Researcher: The starting design is a nanobody against the acyl carrier protein of Paraburkholderia, with residues numbered sequentially along each chain rather than by an antibody scheme.

Target: MADASTVFEFIQNMIVEIKDLEPSEIQQETSIDELGLDSLDYVEIQVGVKREFGVALSPALFEKQIRTLGQLCTYIGTAAATQEA

Nanobody: QVQLVESGGGLAKPGGSLRLSCVATGTDFEKFIRGWYRQAPGKDRELVAEIFSSGRTKYADSVKGRFTISRDDAKNAVYLQMSDLKSEDTAVYYCNILVWDLSAPPGLLILYWGQGTRVTVSS

Structure prediction before any mutation:
């Protein structure tokens, strides 16, 4: 089971490289909408998450229930445990 | 089978206006993001504007206040109204659409691009 902190470090590193942000600007409570991600960024994140954790993102869950990076990472960690058996 | 067809490009003078259109065919997939990117000669492709399924919009700073993105879901279309055009707006403009392909659970984001429409702004 990938824990949320391991997932968070992976996601944080990816966003730092994509958006050229400081790690301190990327926290558990950071709103995903406020990161300024475009459609290319979402594709890159999807590829990285799928490759690293075996998790595919759901549009309904992502748009309705996942607002912050912490929520995203918890979802990924939980979904990875369910799929990795 | 997804095709994006751009139209509306052409030659404009500084201060002029153009309206770009992009019509998508061959997809029933849920649209997450629709948008416009541009690529000037010798430069990387850059974001111009995007509209999210929620209705939220995002603009490059260089076009904010001059360009407006909109959509027509019934026509599967996205539009870019370009006003107060400047020579630095000269580029090939590409529409894109980021969709959820739900045909294979749990779903997959797929990005499609149009072939591009040229916009030239010159005095």
């Amino acid at each position: 089971m990938a824990d949320a902190s391991t997932v968070f470090e992976f996601i944080q590193n990816m966003i730092v490289e994509i958006k050229d942000l400081e790690p301190s600007e990327i926290q558990q409570e950071t709103s995903i909408d406020e990161l300024g991600l475009d459609s290319l960024d979402y594709v890159e994140i999807q590829v990285g998450v799928k490759r690293e954790f075996g998790v595919a993102l759901s549009p309904a869950l992502f748009e309705k229930q996942i607002r912050t990076l912490g929520q995203l990472c918890t979802y990924i960690g939980t979904a990875a445990a369910t799929q990795e058996a | 089978q997804v095709q994006l067809v751009e139209s509306g490009g052409g030659l404009a003078k500084p201060g002029g206006s153009l309206r770009l259109s992009c019509v998508a065919t061959g997809t029933d997939f849920e649209k997450f993001i629709r948008g416009w990117y541009r690529q000037a000669p010798g430069k990387d492709r850059e974001l111009v504007a995007e509209i999210f399924s929620s209705g939220r919009t995002k603009y490059a700073d260089s076009v904010k206040g001059r360009f407006t993105i909109s959509r027509d879901d019934a026509k599967n279309a996205v539009y870019l109204q370009m006003s107060d055009l400047k020579s630095e707006d000269t580029a090939v403009y590409y529409c894109n659409i980021l969709v959820w392909d739900l045909s294979a659970p749990p779903g997959l984001l797929i990005l499609y691009w149009g072939q591009g429409t040229r916009v030239t702004v010159s005095s």

How does it sit?

Modeller: All the structures and binding changes here are computational predictions, not observations. The binder's Y37, E50, N96 and L98 gather around target S39, while W113 and L111 cover target L40 and V43. In CDR1, F32 lies against target Y42, F62 and E63. In CDR2, R56 forms a salt bridge with target D33, and CDR3 reaches target Q46 and A56 through P59. Each step is compared with the baseline, the best design so far.

Researcher: The first step is F32Y/L109I/L111I. Besides those F32 and L111 contacts, L109 rests on target Q46 and hydrogen-bonds to it through the backbone. Can I order this without losing binding?

Modeller: No, predicted binding drops, and no reliable pose emerges. The added hydroxyl or the isoleucines' branching near the backbone may disturb the fit, but their effects can't be separated.

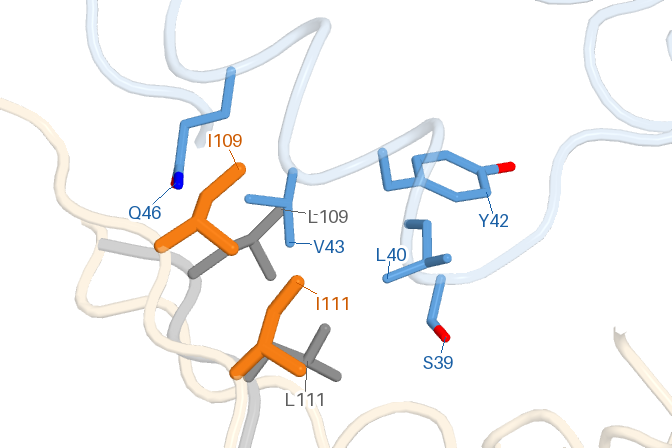
L109I and L111I on the baseline pose near target S39, L40, V43 and Q46, with old side chains gray, new ones orange and target residues blue. Each close-up shows one of several predicted models, with close polar atoms joined by dashes; the text counts only contacts that most of the models share.

Researcher: N96 in CDR3 hydrogen-bonds to target S39. True or false: N96S costs some binding.

Modeller: False; predicted binding improves, and N96S joins the baseline. S96 makes no lasting target contact. Binder I33 loses its packing on target S39 and Y37 a hydrogen bond to it, while L111 settles against target S39 and L40. The smaller side chain may let its neighbours fit better.

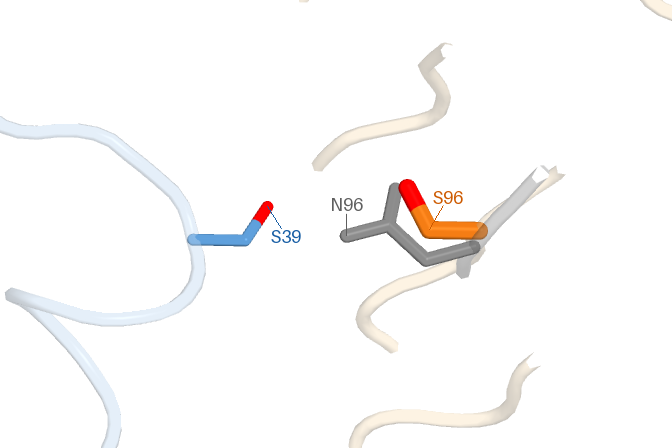
N96S beside target S39.

Researcher: L98 also sits against target S39. How does L98Y affect recognition?

Modeller: Predicted recognition suffers badly, with no dependable pose. Tyrosine's ring is probably too bulky for a space that leucine fits.

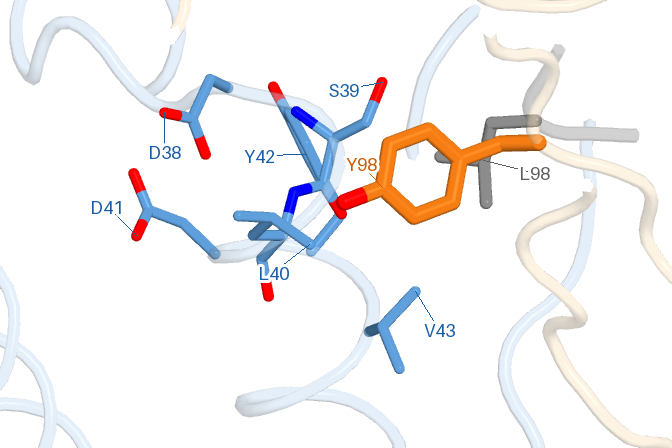
L98Y on the baseline pose, with target D38 through V43.

Researcher: What would you expect from F32G, at the ring that meets target Y42, F62 and E63?

Modeller: Much weaker predicted binding, and the placement becomes uncertain. Glycine removes the whole side chain, presumably leaving the target's aromatic patch uncovered.

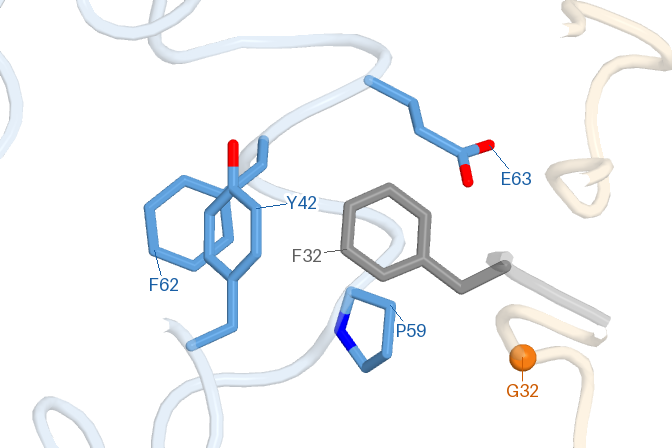
F32G with target Y42, P59, F62 and E63.

Researcher: G107 in CDR3 only grazes target A56. Is G107V safe to order?

Modeller: No, binding is predicted to fall sharply, without a trustworthy pose. So light a contact hardly explains that. The loop may need glycine's backbone freedom, or have no room for a side chain.

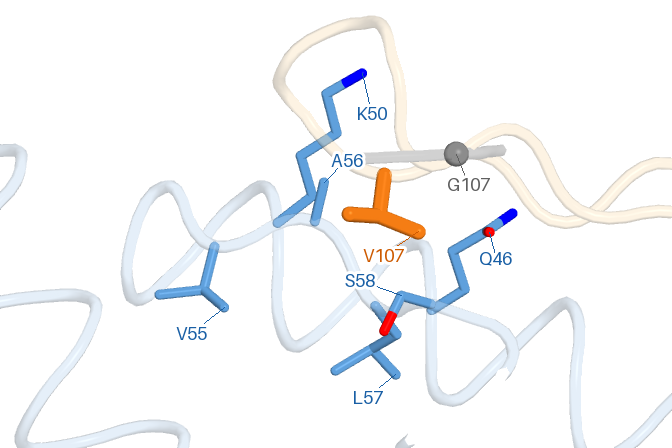
G107V on the baseline pose, near target Q46, K50 and V55 through S58.

Researcher: Its neighbour L108 brushes target Q46 and K50. True or false: L108Y gives up binding.

Modeller: False; predicted binding is about the same, so the baseline keeps leucine. Y108 lies against target Q46. The position seems open enough to accept a ring without profiting from it.

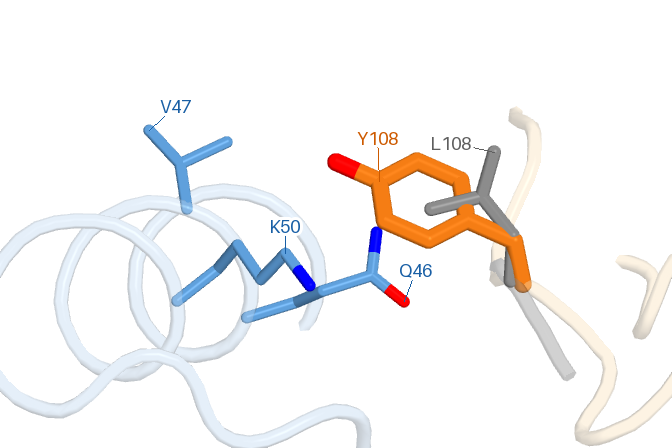
L108Y with target Q46, V47 and K50.

Researcher: W100 covers target L57, S58 and P59. What does W100L do to recognition?

Modeller: It is predicted to suffer severely, and no convincing pose remains. Leucine is still hydrophobic, but probably can't span that stretch as tryptophan's broad, flat ring does.

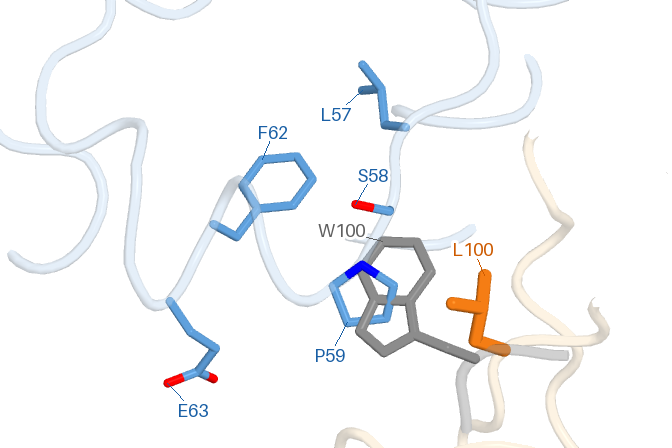
W100L with target L57, S58, P59, F62 and E63.

Researcher: What do you expect of F29Y/W100L/L111E? F29 has no regular target contact, W100 covers that same stretch, and L111 lies on target S39 and L40.

Modeller: A large predicted loss, with the pose unresolved. W100L does that alone, so this says little about the other mutations, though a charge beside the target's hydrophobic L40 is plausibly unwelcome.

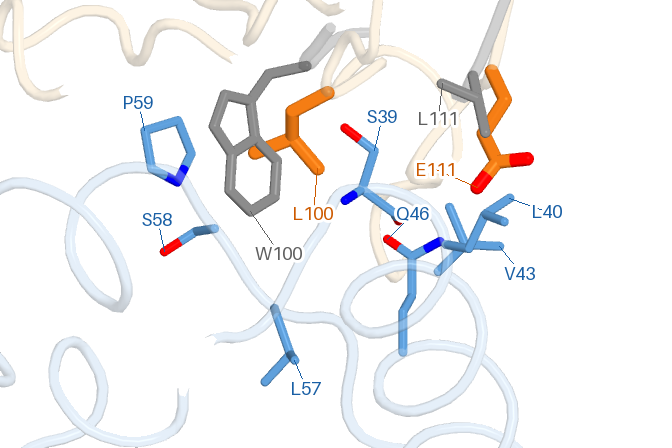
W100L and L111E on the baseline pose, near target S39, L40, V43, Q46 and L57 through P59.

Researcher: K31 in CDR1 has no stable contact with the target. Can I order K31P and keep binding?

Modeller: Yes, predicted binding holds steady, though the baseline stays unchanged. P31 makes no contact either, and binder S53 loses a hydrogen bond to target E63. The loop apparently tolerates proline here.

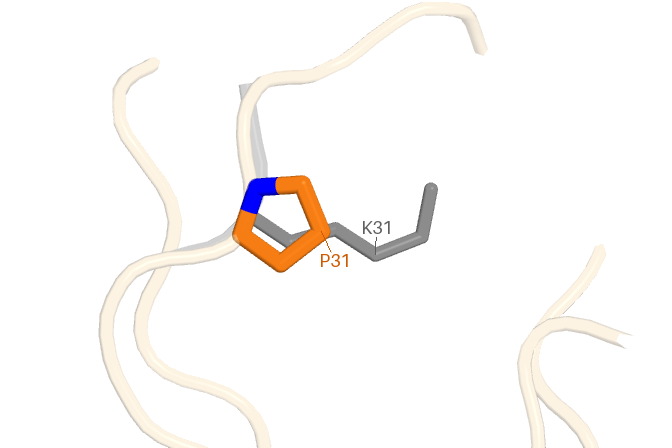
K31P, with no target residue close enough to draw.

Researcher: True or false: F32R, replacing the ring against target Y42, F62 and E63, costs binding.

Modeller: True, the predicted loss is large, and the pose is unreliable. Arginine could in principle pair with target E63, but together with glycine, this result suggests the site depends on phenylalanine's nonpolar ring.

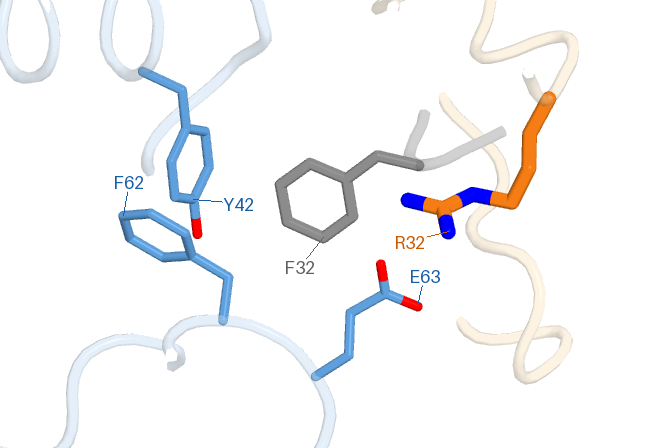
F32R on the baseline pose, with target Y42, F62 and E63.

Researcher: How does recognition respond to F32Y/L98Y/L111M? F32 meets that same patch, L98 touches target S39, and L111 touches target S39 and L40.

Modeller: Predicted recognition is far poorer, with no settled pose. L98Y could account for that by itself, so neither F32Y nor L111M can be judged individually.

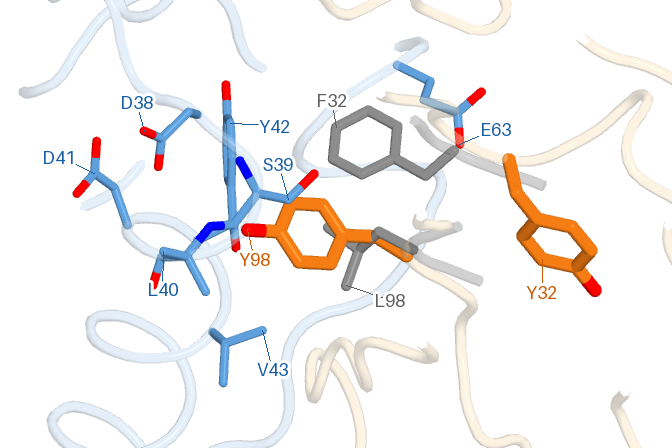
L98Y and F32Y on the baseline pose, with target D38 through V43 and E63.

Researcher: And your expectation for L98D, again at the leucine against target S39?

Modeller: Binding is predicted to weaken greatly, and no credible pose appears. Aspartate may bury a charge near target D38 and binder E50. With both a larger ring and a smaller acid disfavoured, the site seems to need leucine's size and nonpolar character.

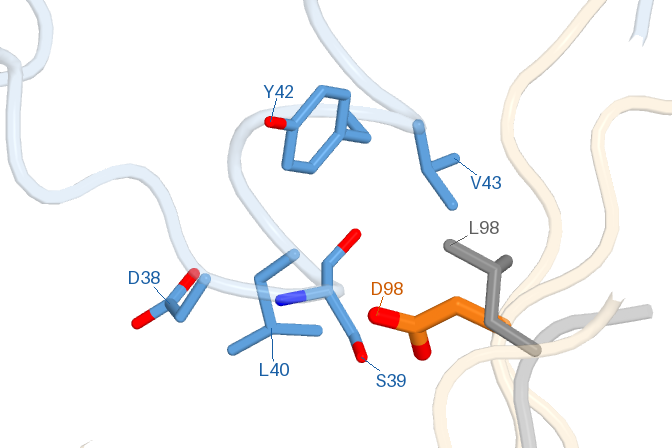
L98D on the baseline pose, near target D38, S39, L40, Y42 and V43.

Researcher: K58 in CDR2 touches target G36 and L37, hydrogen-bonds to the G36 backbone, and sits near target K19. Can I order K58I without losing binding?

Modeller: Yes, predicted binding improves, and K58I enters the baseline. I58 packs against target D38, as binder L47 now does, and R56 gains a hydrogen bond to the target's D33 backbone. Removing the repulsion between the lysines, along with the new packing, probably outweighs the lost hydrogen bond.

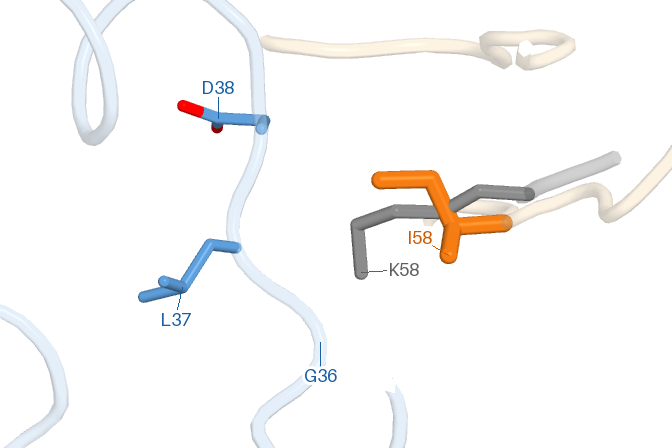
K58I with target G36, L37 and D38.

Researcher: D28, P105 and I110 all lack steady target contacts. True or false: D28S/P105S/I110V costs binding.

Modeller: False; it gains predicted binding, and all three are carried forward. The new residues make no lasting contacts either. However, binder E30 and F32 now meet target P59, and L108 packs on target Q46, while W100 loses contact with target F62 and a hydrogen bond to E63. The loops may settle differently, but no single mutation can take the credit.

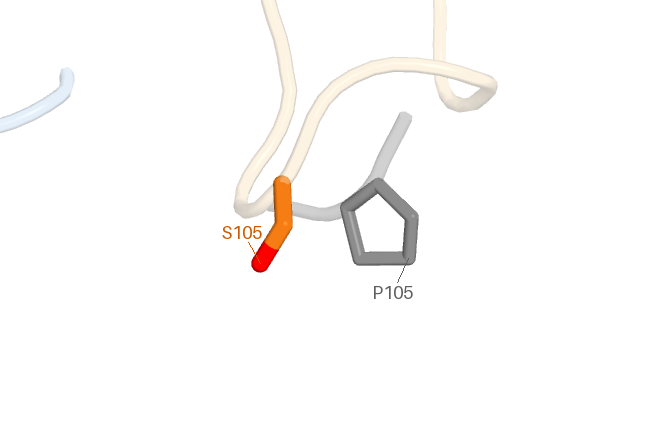
P105S, with the old binder laid onto the new pose and no target residue close enough to draw.

Researcher: G107 still just skims target A56. How does G107K affect recognition?

Modeller: Predicted recognition falls steeply. K107 only grazes target A56 and L57, while binder F32 and L109 lose target P59, and L108 loses its packing on target Q46. As with valine, replacing glycine probably distorts the loop.

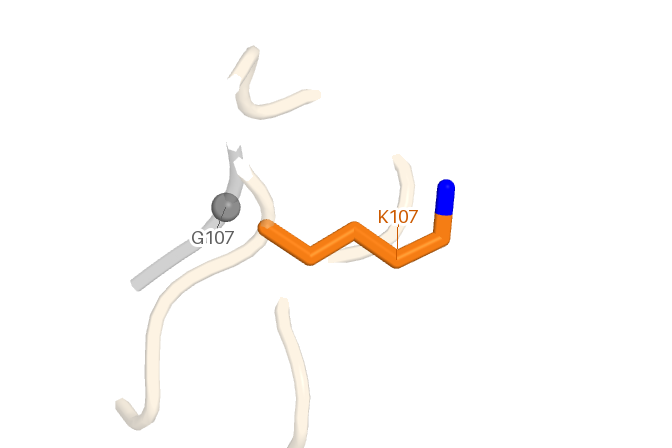
G107K, with no target residue close enough to draw.

Researcher: What would R56L/L98Q/L111I do to binding strength? R56 forms the salt bridge with target D33, L98 meets target S39, and L111 meets target S39 and L40.

Modeller: Weaken it greatly, the prediction says, leaving the pose in doubt. Leucine can't keep the salt bridge, and glutamine adds polarity where other replacements already fare badly. Any of the three could contribute.

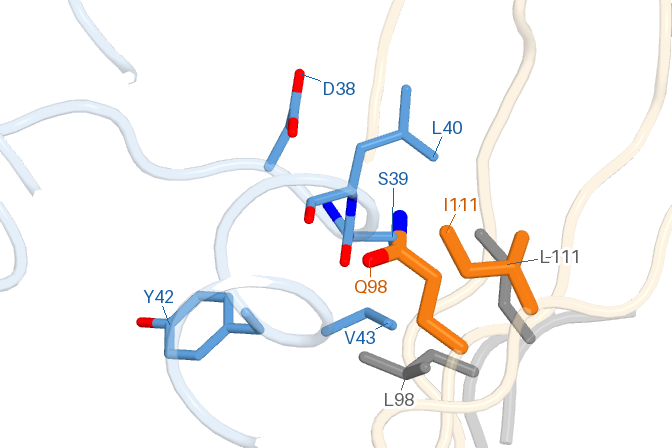
L98Q and L111I on the baseline pose, near target D38, S39, L40, Y42 and V43.

Researcher: I33 rests on target Y42, E50 hydrogen-bonds to target S39 and its backbone, and L108 lies on target Q46. Is I33K/E50S/L108T safe to order?

Modeller: No, expected binding drops heavily, with no firm pose. Serine is probably too short for glutamate's hydrogen bonds, lysine puts a charge at a nonpolar contact, and threonine offers less surface. Their shares are unknown.

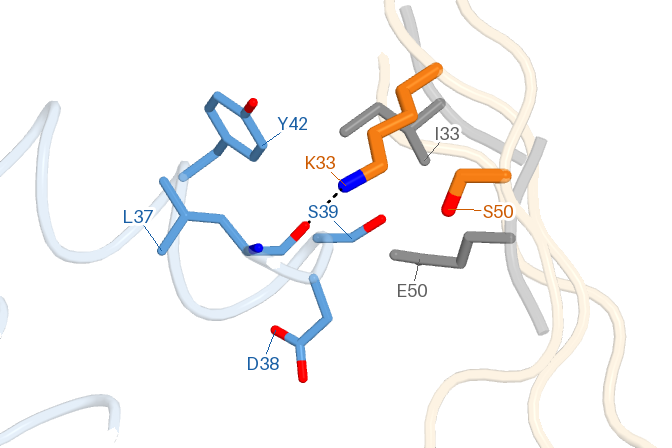
I33K and E50S with target L37, D38, S39 and Y42.

Researcher: E30 touches target P59 and sits near the like charge of target E63, which S53 hydrogen-bonds to and S54 grazes. True or false: E30T/S53D/S54N costs binding.

Modeller: True, predicted binding declines. None of the new residues holds a target contact. Binder F32 loses target P59 and E63, and P106 loses target A56. W100 regains target F62, and L108 gains packing on target S58 and a backbone hydrogen bond to Q46. Perhaps D53 trades a hydrogen bond for repulsion from target E63, but that mutation isn't isolated.

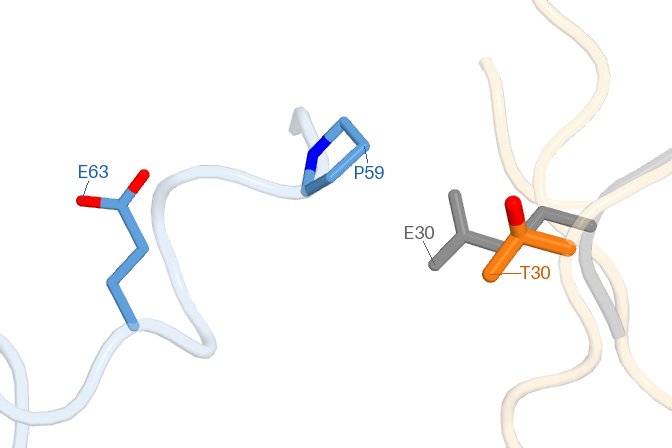
E30T with target P59 and E63.

Researcher: A104 in CDR3 makes no persistent target contact. What does A104P do to recognition?

Modeller: Predicted recognition suffers, and the baseline keeps alanine. P104 has no contact either, so contacts don't explain the loss. Proline may constrain the loop unfavourably.

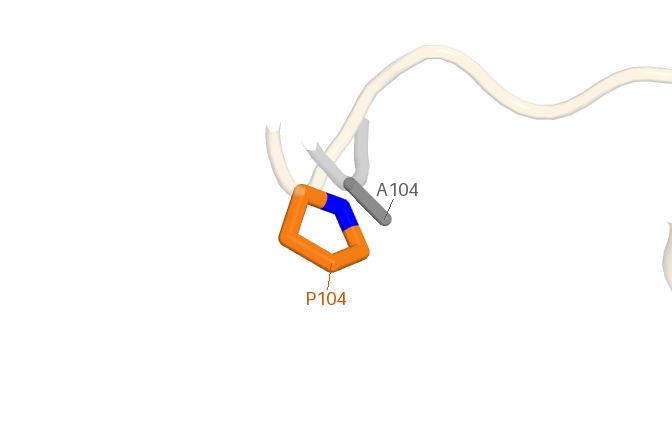
A104P, with no target residue close enough to draw.

Researcher: Which design comes out best overall?

Modeller: The one carrying D28S/K58I/N96S/P105S/I110V. It is predicted to bind far better than the start, with a confidently modelled interface.

Its sequence: QVQLVESGGGLAKPGGSLRLSCVATGTSFEKFIRGWYRQAPGKDRELVAEIFSSGRTIYADSVKGRFTISRDDAKNAVYLQMSDLKSEDTAVYYCSILVWDLSASPGLLVLYWGQGTRVTVSS

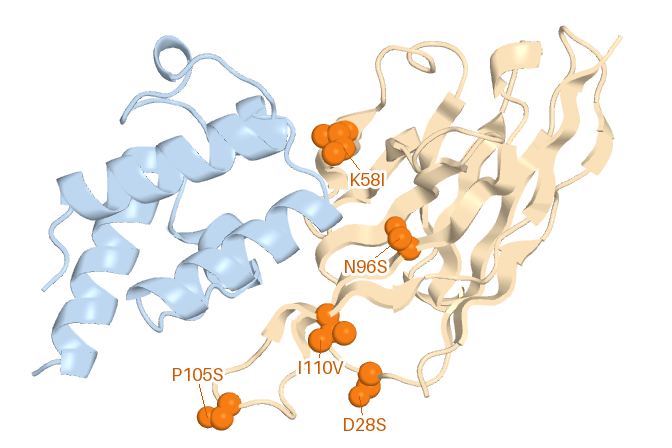
The whole final complex, with the target pale blue, the binder pale orange and side chains that differ from the start as orange spheres.

Researcher: So what does this target want from a binder?

Modeller: The predictions favour close, largely nonpolar packing around the target's S39, L40, Y42 and P59. That means phenylalanine at binder position 32, leucine at 98 and tryptophan at 100, with glycine at 107, probably for loop shape. They also favour a small serine over asparagine at 96, and isoleucine over lysine at 58, beside target D38.

The best design keeps polar partners too: E50 for target S39, R56 for target D33, S53 for target E63, and the L109 backbone for target Q46. L111 and W113 cover target L40. These look worth preserving, though none is changed on its own. Binder positions 31 and 108 have some latitude, accepting proline and tyrosine respectively.

The predictions argue against shrinking the side chains at 32 or 100, putting charge at 32 or 98, adding bulk at 98 or 107, and placing proline at 104. Even residues that hardly touch the target can matter to predicted binding.